# Antibody Fv variants against a Solidesulfovibrio TonB C-terminal domain-containing protein

The target was a TonB C-terminal domain-containing protein from Solidesulfovibrio.

Target sequence: MGVYDAEVVDIPPKIVSRELPQYPPNARRLHLEGTVLVSMVIDIQGKPRHCTIRKAVPEGVFEESALAAANSYRFVPGKVGGQDVATLVVVPFHFTMTN

Starting Fv, with heavy (HC) and light (LC) chains each numbered sequentially: VH: EVQLQESGPSLVKPSQTLSLTCSVTGDAIFKHRWSWIRKFPGNKLEYMGYINAIDKTGYHPSLKSRISITRDTSKNQHYLQLSSVTTEDTATYYCANGSLAYWGEGTLVTVSA VL: DIVLTQSPATLSVTPGDSVSLSCRASQSISTRLHWYQQKSHESPRLLIKWAKTLMSGIPSRFSGSGSGTDFTLSINSVETEDFGMYFCQQSYSKIWTFGGGTKLEIK

Predicted complex (target, then binder):
Amino acid sequence: MGVYDAEVVDIPPKIVSRELPQYPPNARRLHLEGTVLVSMVIDIQGKPRHCTIRKAVPEGVFEESALAAANSYRFVPGKVGGQDVATLVVVPFHFTMTN
Amino acid sequence: EVQLQESGPSLVKPSQTLSLTCSVTGDAIFKHRWSWIRKFPGNKLEYMGYINAIDKTGYHPSLKSRISITRDTSKNQHYLQLSSVTTEDTATYYCANGSLAYWGEGTLVTVSA
Amino acid sequence: DIVLTQSPATLSVTPGDSVSLSCRASQSISTRLHWYQQKSHESPRLLIKWAKTLMSGIPSRFSGSGSGTDFTLSINSVETEDFGMYFCQQSYSKIWTFGGGTKLEIK
């Protein structure tokens, strides 16, 4: 059973719950902002697997927090022909100071 | 609105490498699968291959030794390279999204001495 | 390779006629068959996905049916804007293939 790209399933996976990433305390103190792209395979139970950093700007600051948040996501799985299938998604995690 | 636009040379000499760019607007390419398709004279369509959101590729078996699909997410572009072209590679080249619901306008590439 | 055979190669009809276009797969592809229209000087347009699901914005006179190896695109009461090429495409195997096309032309 292969992993489908999200665009080639007939119903893509849909987020049902997530925890927002925790801002790293030292990054908050230093007013650092950034973005991390995390790839994950959403399995047929809707659980993210193989969460992997694809890009981090800046490097070395937000990755651990982004991965923890990524692993907290839960989905309705993707579907092909009415069957639940494993689906690849890439999720951006933005770290911004809004107050 | 997702829009795709092919660019590159319209004339390539045999044995050279054909290089095309697909520029995408209206969505970021980092999370999507992207495809290249060509249409030969005589209306035959060939799915050439794809690159997915983690840079894995899949290529048509007849092209596997000559094709490369790459991307640059910072420029929101993906690319086709086809090496060692012959006149049989003359076609209109299209880029498309992963589901083939959105297509570029296509660009005619002629391979001629 | 999964070969898709479209028939007939050419269909000549008068506006108002109803027509059926055939696509036959060399092996079962379940419902992973999609239909495209391509008019002169235009890019292909996706009409039907998953054998029978009509894309948004496509007129209801278009419909699709079939599963396994035999698929049909039907056009009820052909209109002048419907003339052009029609292609089927399978998404069952790792590398996708298109049928050879059916030309729908005015009689």

All structures and binding effects were predicted computationally, and none was measured.

## Variant 1

When HC His32 to Leu, HC Asn52 to Arg and LC Trp50 to Lys were introduced into the starting baseline, predicted binding declined sharply. His32 had hydrogen-bonded to target Glu7 and Asn52 to target Asp5, while Trp50 had packed against target Val8, Val9 and Asp10. The variant could not be placed reliably, so the loss could not be traced to any one contact.

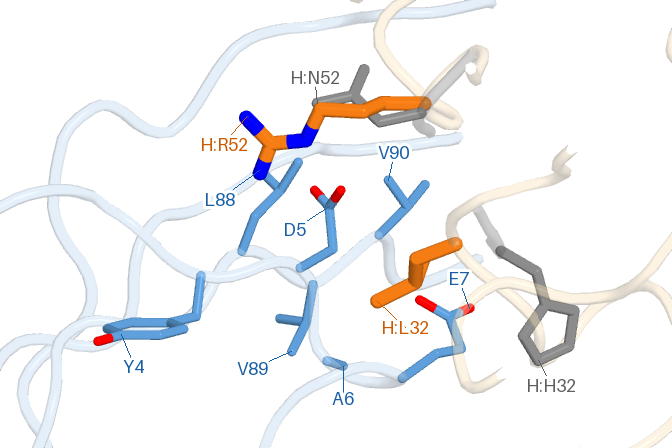
HC His32 to Leu and Asn52 to Arg overlaid on the baseline pose near target Asp5 and Glu7, with old side chains gray, new ones orange and target residues blue. In every panel, a dashed line is a polar contact in that particular model; the description keeps to bonds found in a majority of the models.

## Variant 2

For HC Phe30 to Thr, Lys31 to Leu and His32 to Arg, the computed call was better, and this became the baseline. Phe30 had covered target Leu37 and Val90, while Lys31 only grazed target Glu7 and Val90. Now Thr30 retained Leu37, and Leu31 packed against both Leu37 and Val90. Arg32 rested against Glu7 without the histidine's hydrogen bond. Leucine plausibly suited this hydrophobic strand surface better than lysine, although the three substitutions were not separated.

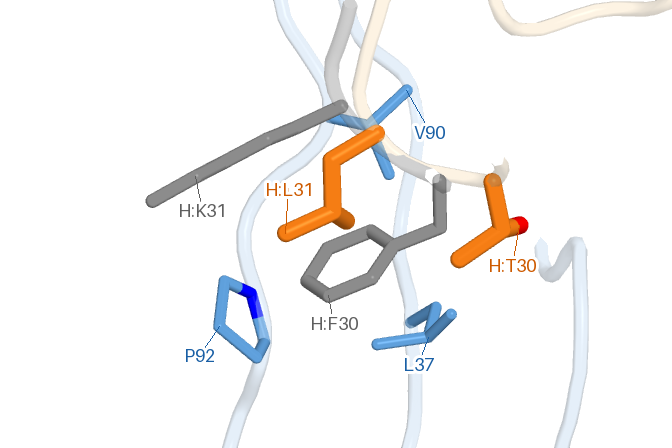
HC Phe30 to Thr and Lys31 to Leu beside target Leu37, Val90 and Pro92.

## Variant 3

In the presence of HC Gly98 to Asn, LC Arg32 to Lys and LC Trp96 to Phe, predicted binding appeared greatly diminished. Gly98 had lightly touched target Glu7 and Val8, LC Arg32 had lain against target Val80, and Trp96 against Val8. No dependable pose emerged. Crowding at the glycine or reduced coverage of Val8 by the smaller ring may have contributed.

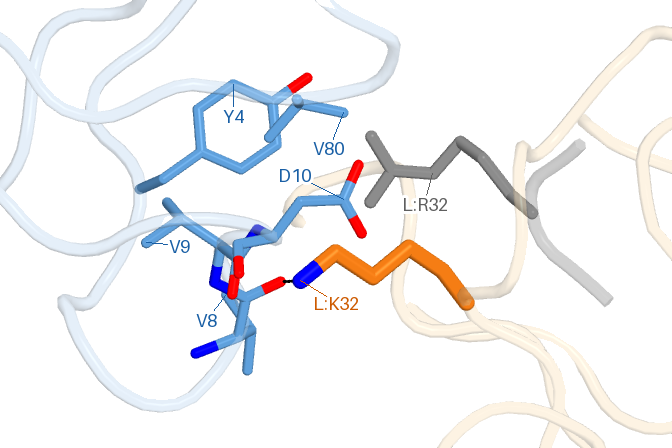
LC Arg32 to Lys near target Val8 and Val80.

## Variant 4

Of the baseline and a variant with HC Leu31 to Lys, HC Arg32 to His and LC Trp50 to Tyr, the better predicted binder was the baseline, by far. Two substitutions restored starting residues, but without Phe30, which had originally covered target Leu37 and Val90. The third shrank the ring lying against target Val9 and Asp10. Both surfaces may have lost packing, though the variant's pose was too uncertain to tell.

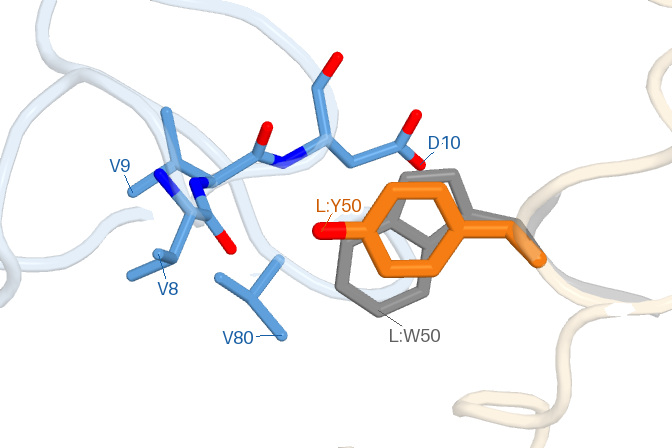
LC Trp50 to Tyr overlaid on the baseline pose near target Val8, Val9 and Asp10.

## Variant 5

When HC Arg32 to Gly, Gly98 to Ser and Ser99 to Asn were introduced, predicted binding fell steeply. Arg32 had packed against target Glu7, which the two CDR-H3 residues also brushed. No reliable complex was obtained. Removing a positive side chain beside this acidic residue while enlarging its other neighbors may have disrupted the fit.

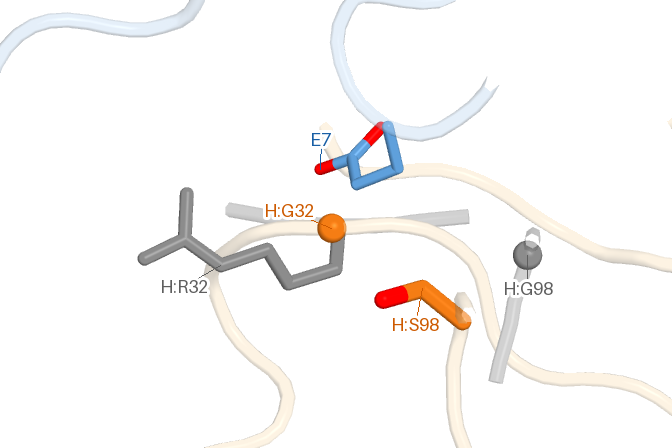
HC Gly98 to Ser and Arg32 to Gly around target Glu7.

## Variant 6

For LC Arg32 to Met alone, the computed call was better, and the substitution was carried into the baseline. Both side chains packed against target Val80, so the partner was unchanged. Methionine is flexible and uncharged, and probably matched the nonpolar valine better than arginine, whose charge is costly to shield from water.

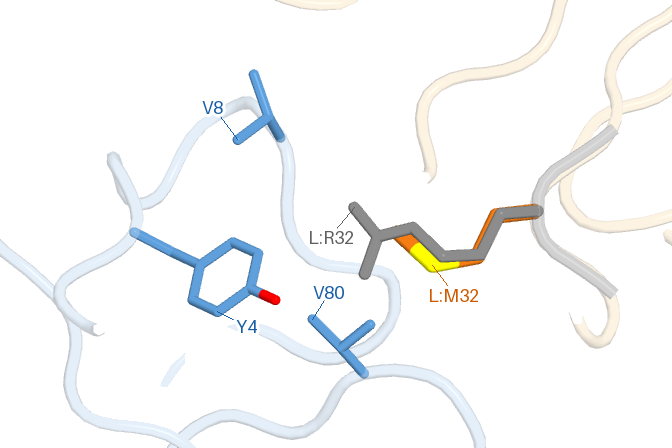
LC Arg32 to Met near target Tyr4, Val8 and Val80.

## Variant 7

With HC Thr30 to Phe, HC Arg33 to Tyr and LC Trp50 to Tyr present, modelled binding appeared much weaker. Thr30 had contacted target Leu37, and Trp50 target Val9 and Asp10. Arg33 had formed a salt bridge with target Asp5 and packed against target Val8. The variant had no trustworthy pose. Tyrosine could not supply that salt bridge, one possible cause among the three changes.

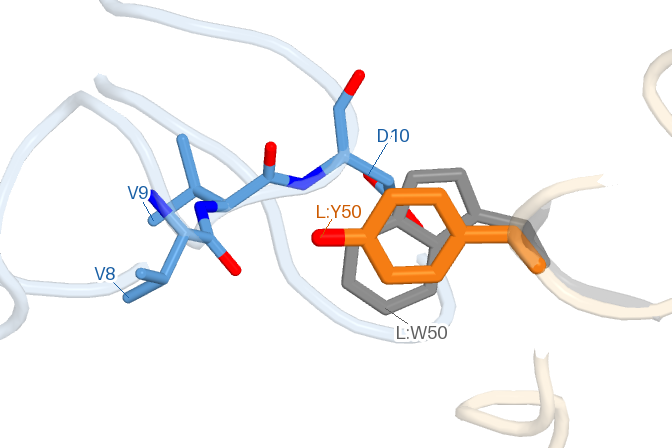
LC Trp50 to Tyr superimposed on the baseline pose beside target Val8, Val9 and Asp10.

## Variant 8

Between the baseline and a variant with HC Arg32 to Lys, HC Ile54 to Asn and LC Ser30 to Ala, predictions strongly favored the baseline. Arg32 had met target Glu7, Ile54 had packed against target Arg54 and Leu88, and Ser30 had made no stable contact. The new placement was uncertain. Lysine preserved the charge, so putting polar asparagine beside Leu88 seemed the likelier liability.

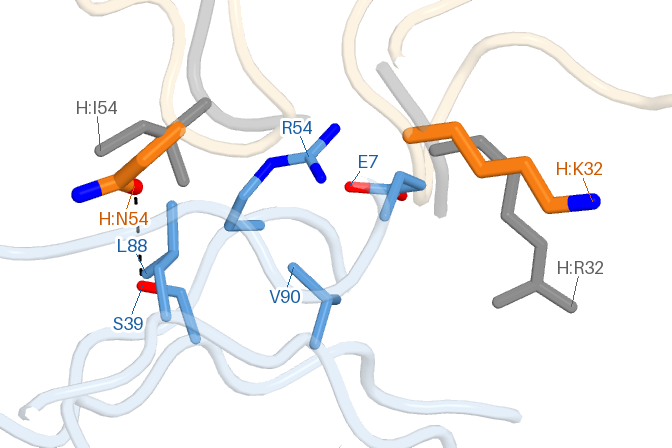
HC Ile54 to Asn and Arg32 to Lys near target Glu7, Arg54 and Leu88.

## Variant 9

When HC Arg33 to His, Ile54 to Ser and Ser99 to Ile were introduced, predicted binding dropped markedly, and the model settled on no convincing pose. Shorter and mostly neutral, histidine was unlikely to reproduce the salt bridge to target Asp5. Serine offered little of isoleucine's surface for target Arg54 and Leu88, and position 99 gained bulk where it had only skimmed target Glu7.

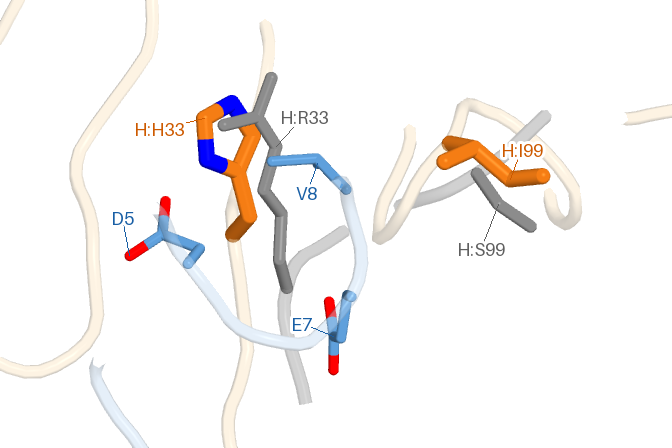
HC Arg33 to His and Ser99 to Ile near target Asp5, Glu7 and Val8.

## Variant 10

For HC Ala53 to Pro, Gly98 to Asn and Ser99 to Met, the computed call was far worse. Ala53 had packed against target Val90, while Gly98 and Ser99 had lain at the edge of target Glu7. No pose could be trusted. Proline may have distorted CDR-H2, or the larger CDR-H3 side chains may have lacked room.

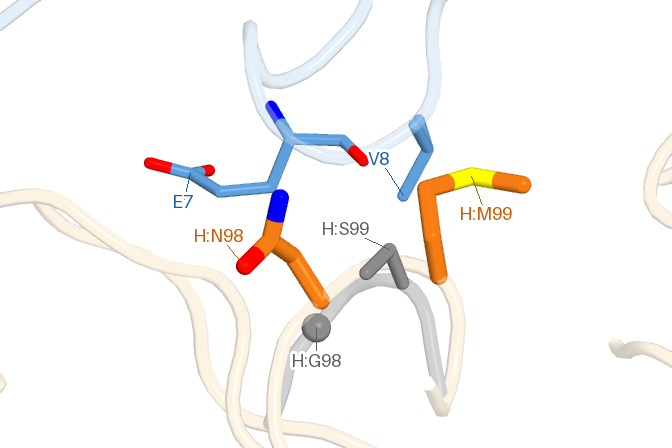
HC Gly98 to Asn and Ser99 to Met overlaid on the baseline pose near target Glu7 and Val8.

## Variant 11

In the presence of HC Thr30 to Tyr, Asn52 to Asp and Gly98 to Ser, predicted binding appeared severely reduced. The original residues had, respectively, packed against target Leu37, hydrogen-bonded to target Asp5 and grazed target Glu7 and Val8. The variant was not placed with confidence. A new negative charge beside Asp5 was one candidate explanation.

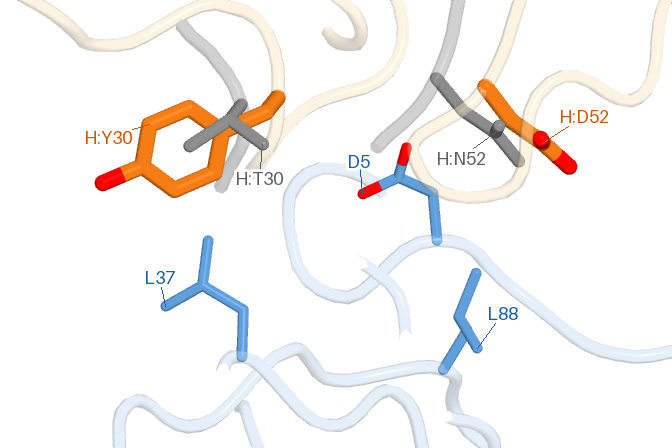
HC Thr30 to Tyr and Asn52 to Asp near target Asp5, Leu37 and Leu88.

## Variant 12

Of the baseline and the single HC Asn52 to Asp variant, the baseline was by far the better predicted binder. This substitution alone abolished a reliable pose, so it could have accounted for variant 11. Aspartate has nearly the shape of asparagine but lacks its amide hydrogen-bond donor. It probably replaced the bond to target Asp5 with repulsion between two carboxylates.

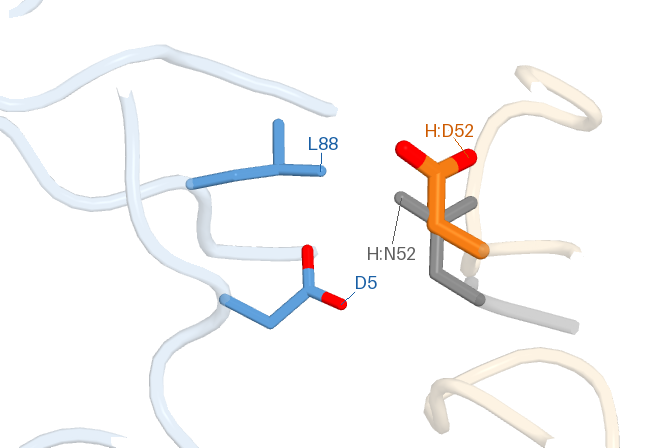
HC Asn52 to Asp near target Asp5 and Leu88.

## Variant 13

When HC Tyr50 to Lys was introduced, predicted binding declined greatly. Tyr50 had made only marginal contact with target Asp5, yet the lysine variant had no credible pose, despite offering a complementary charge. The contacts did not explain this result. The ring may have supported neighboring binder residues.

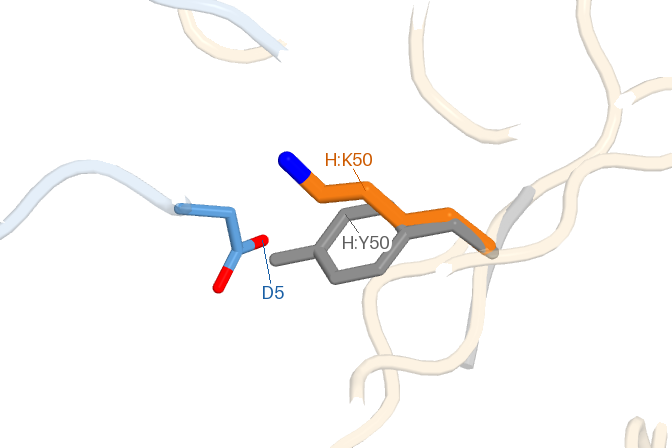
HC Tyr50 to Lys overlaid on the baseline pose near target Asp5.

## Variant 14

For HC Leu31 to Thr, the computed call was much worse. Leu31 had packed against target Leu37 and Val90, whereas Thr31 made no persistent target contact and the Fv adopted a different pose. The shorter, more polar side chain apparently could not hold CDR-H1 on this hydrophobic patch.

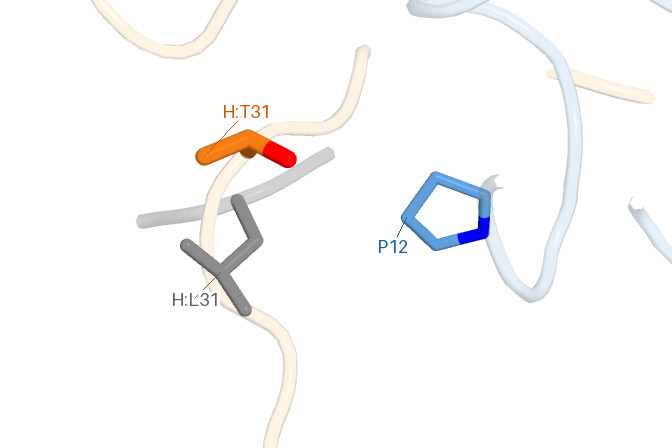
HC Leu31 to Thr, with the baseline binder overlaid on the new pose and target Pro12 shown.

## Variant 15

With HC Leu31 to Asp, LC Trp50 to Tyr and LC Lys94 to Tyr present, modelled binding appeared far weaker, with no reliable placement. Aspartate put a charge at the position that had covered target Leu37 and Val90, a likely mismatch. Trp50 had packed against target Val9 and Asp10, and Lys94 had lacked a consistent contact, but neither substitution was tested alone.

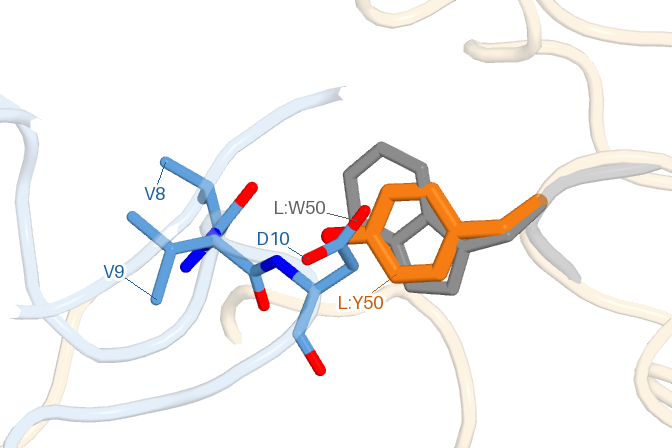
LC Trp50 to Tyr laid over the baseline pose next to target Val8, Val9 and Asp10.

## Variant 16

Between the baseline and the HC Leu31 to Val variant, the better predicted binder was the baseline, by a wide margin. Val31 still packed against target Val90 but no longer reached target Leu37. Hydrophobicity alone thus seemed insufficient, and leucine's additional length was probably needed to span both residues.

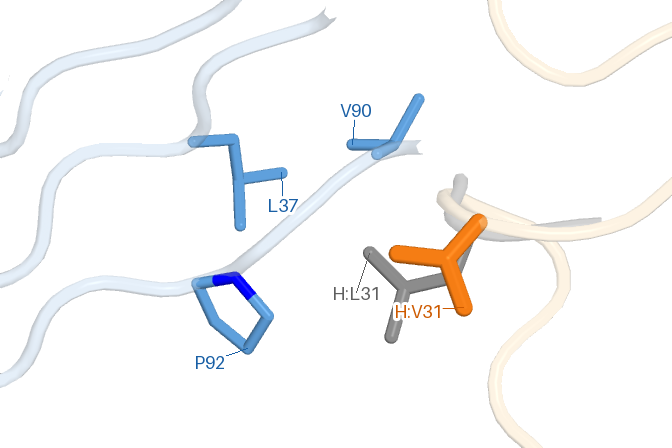
HC Leu31 to Val beside target Leu37, Val90 and Pro92.

## Variant 17

When HC Leu31 to Ser, HC Arg33 to Tyr and LC Trp50 to Tyr were introduced, predicted binding fell sharply, and no dependable complex resulted. The replaced residues had covered target Leu37 and Val90, paired with target Asp5, and packed against target Val9 and Asp10, respectively. Given variants 14 and 16, the small, polar serine might have been enough to cause the decline.

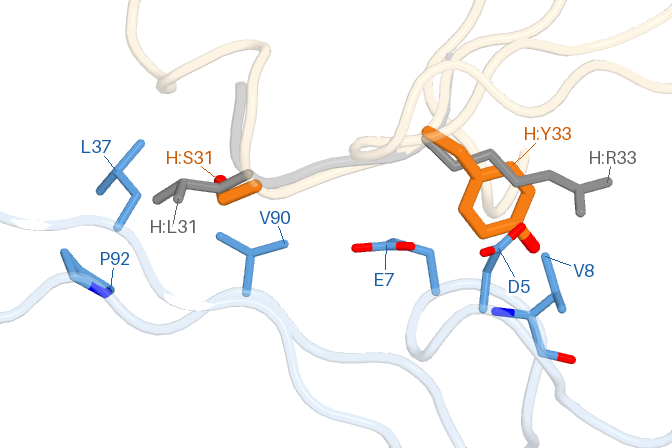
HC Leu31 to Ser and Arg33 to Tyr overlaid on the baseline pose near target Asp5, Val8, Leu37 and Val90.

## Variant 18

For HC Tyr50 to Phe, Asn52 to Ser and Ile54 to Thr, the computed call was far worse, with an unresolved pose. Tyr50 had brushed target Asp5, Asn52 had hydrogen-bonded to it, and Ile54 had rested against target Arg54 and Leu88. Serine may have been too short to keep the bond, and threonine too small and polar to keep the packing.

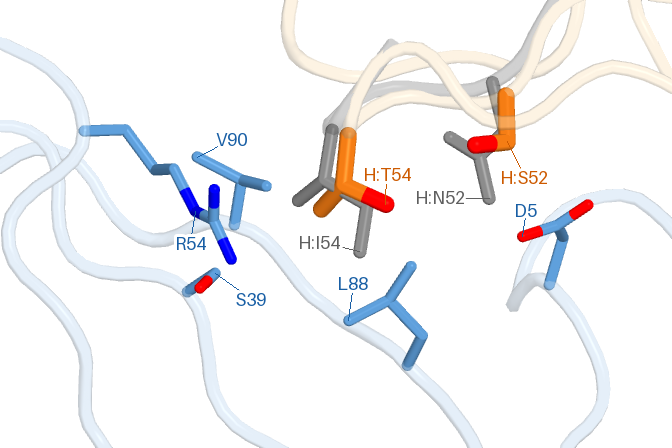
HC Ile54 to Thr and Asn52 to Ser overlaid on the baseline pose near target Asp5, Arg54 and Leu88.

## Final design and target preferences

The best design was variant 6, which combined HC Phe30 to Thr, Lys31 to Leu and His32 to Arg with LC Arg32 to Met. It was predicted to bind better than the starting Fv, with moderate confidence in the modelled interface.

Final sequence: VH: EVQLQESGPSLVKPSQTLSLTCSVTGDAITLRRWSWIRKFPGNKLEYMGYINAIDKTGYHPSLKSRISITRDTSKNQHYLQLSSVTTEDTATYYCANGSLAYWGEGTLVTVSA VL: DIVLTQSPATLSVTPGDSVSLSCRASQSISTMLHWYQQKSHESPRLLIKWAKTLMSGIPSRFSGSGSGTDFTLSINSVETEDFGMYFCQQSYSKIWTFGGGTKLEIK

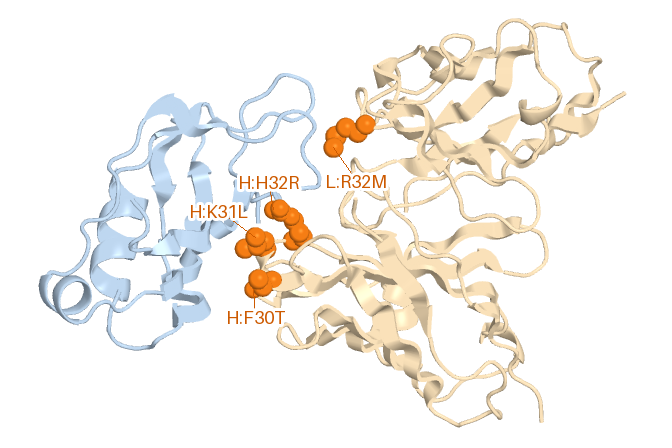
The final complex, with the target pale blue, the binder pale orange and side chains differing from the start shown as orange spheres.

On the target's strands, the predictions favored hydrophobic packing. HC Leu31 spanned target Leu37 and Val90, flanked by HC Thr30 and Ala53, while HC Ile54 met target Arg54 and Leu88. At the acidic N-terminal loop, they favored hydrogen-bond donors and positive charge in specific places: HC Asn52 and Arg33 at target Asp5, and HC Arg32 at target Glu7. The light chain supplied large, uncharged side chains, with Met32 on target Val80, Trp96 on target Val8, and Trp50 on target Val9 and Asp10.

Single substitutions gave the firmest evidence. The predictions favored methionine over arginine at LC 32, and argued against shorter side chains at HC 31, an acid at HC 52 and lysine at HC 50. Replacing HC Arg32, Arg33, Ile54 or either contacting LC tryptophan, or enlarging HC Gly98 or Ser99, was disfavored only in combinations, so those preferences remained tentative.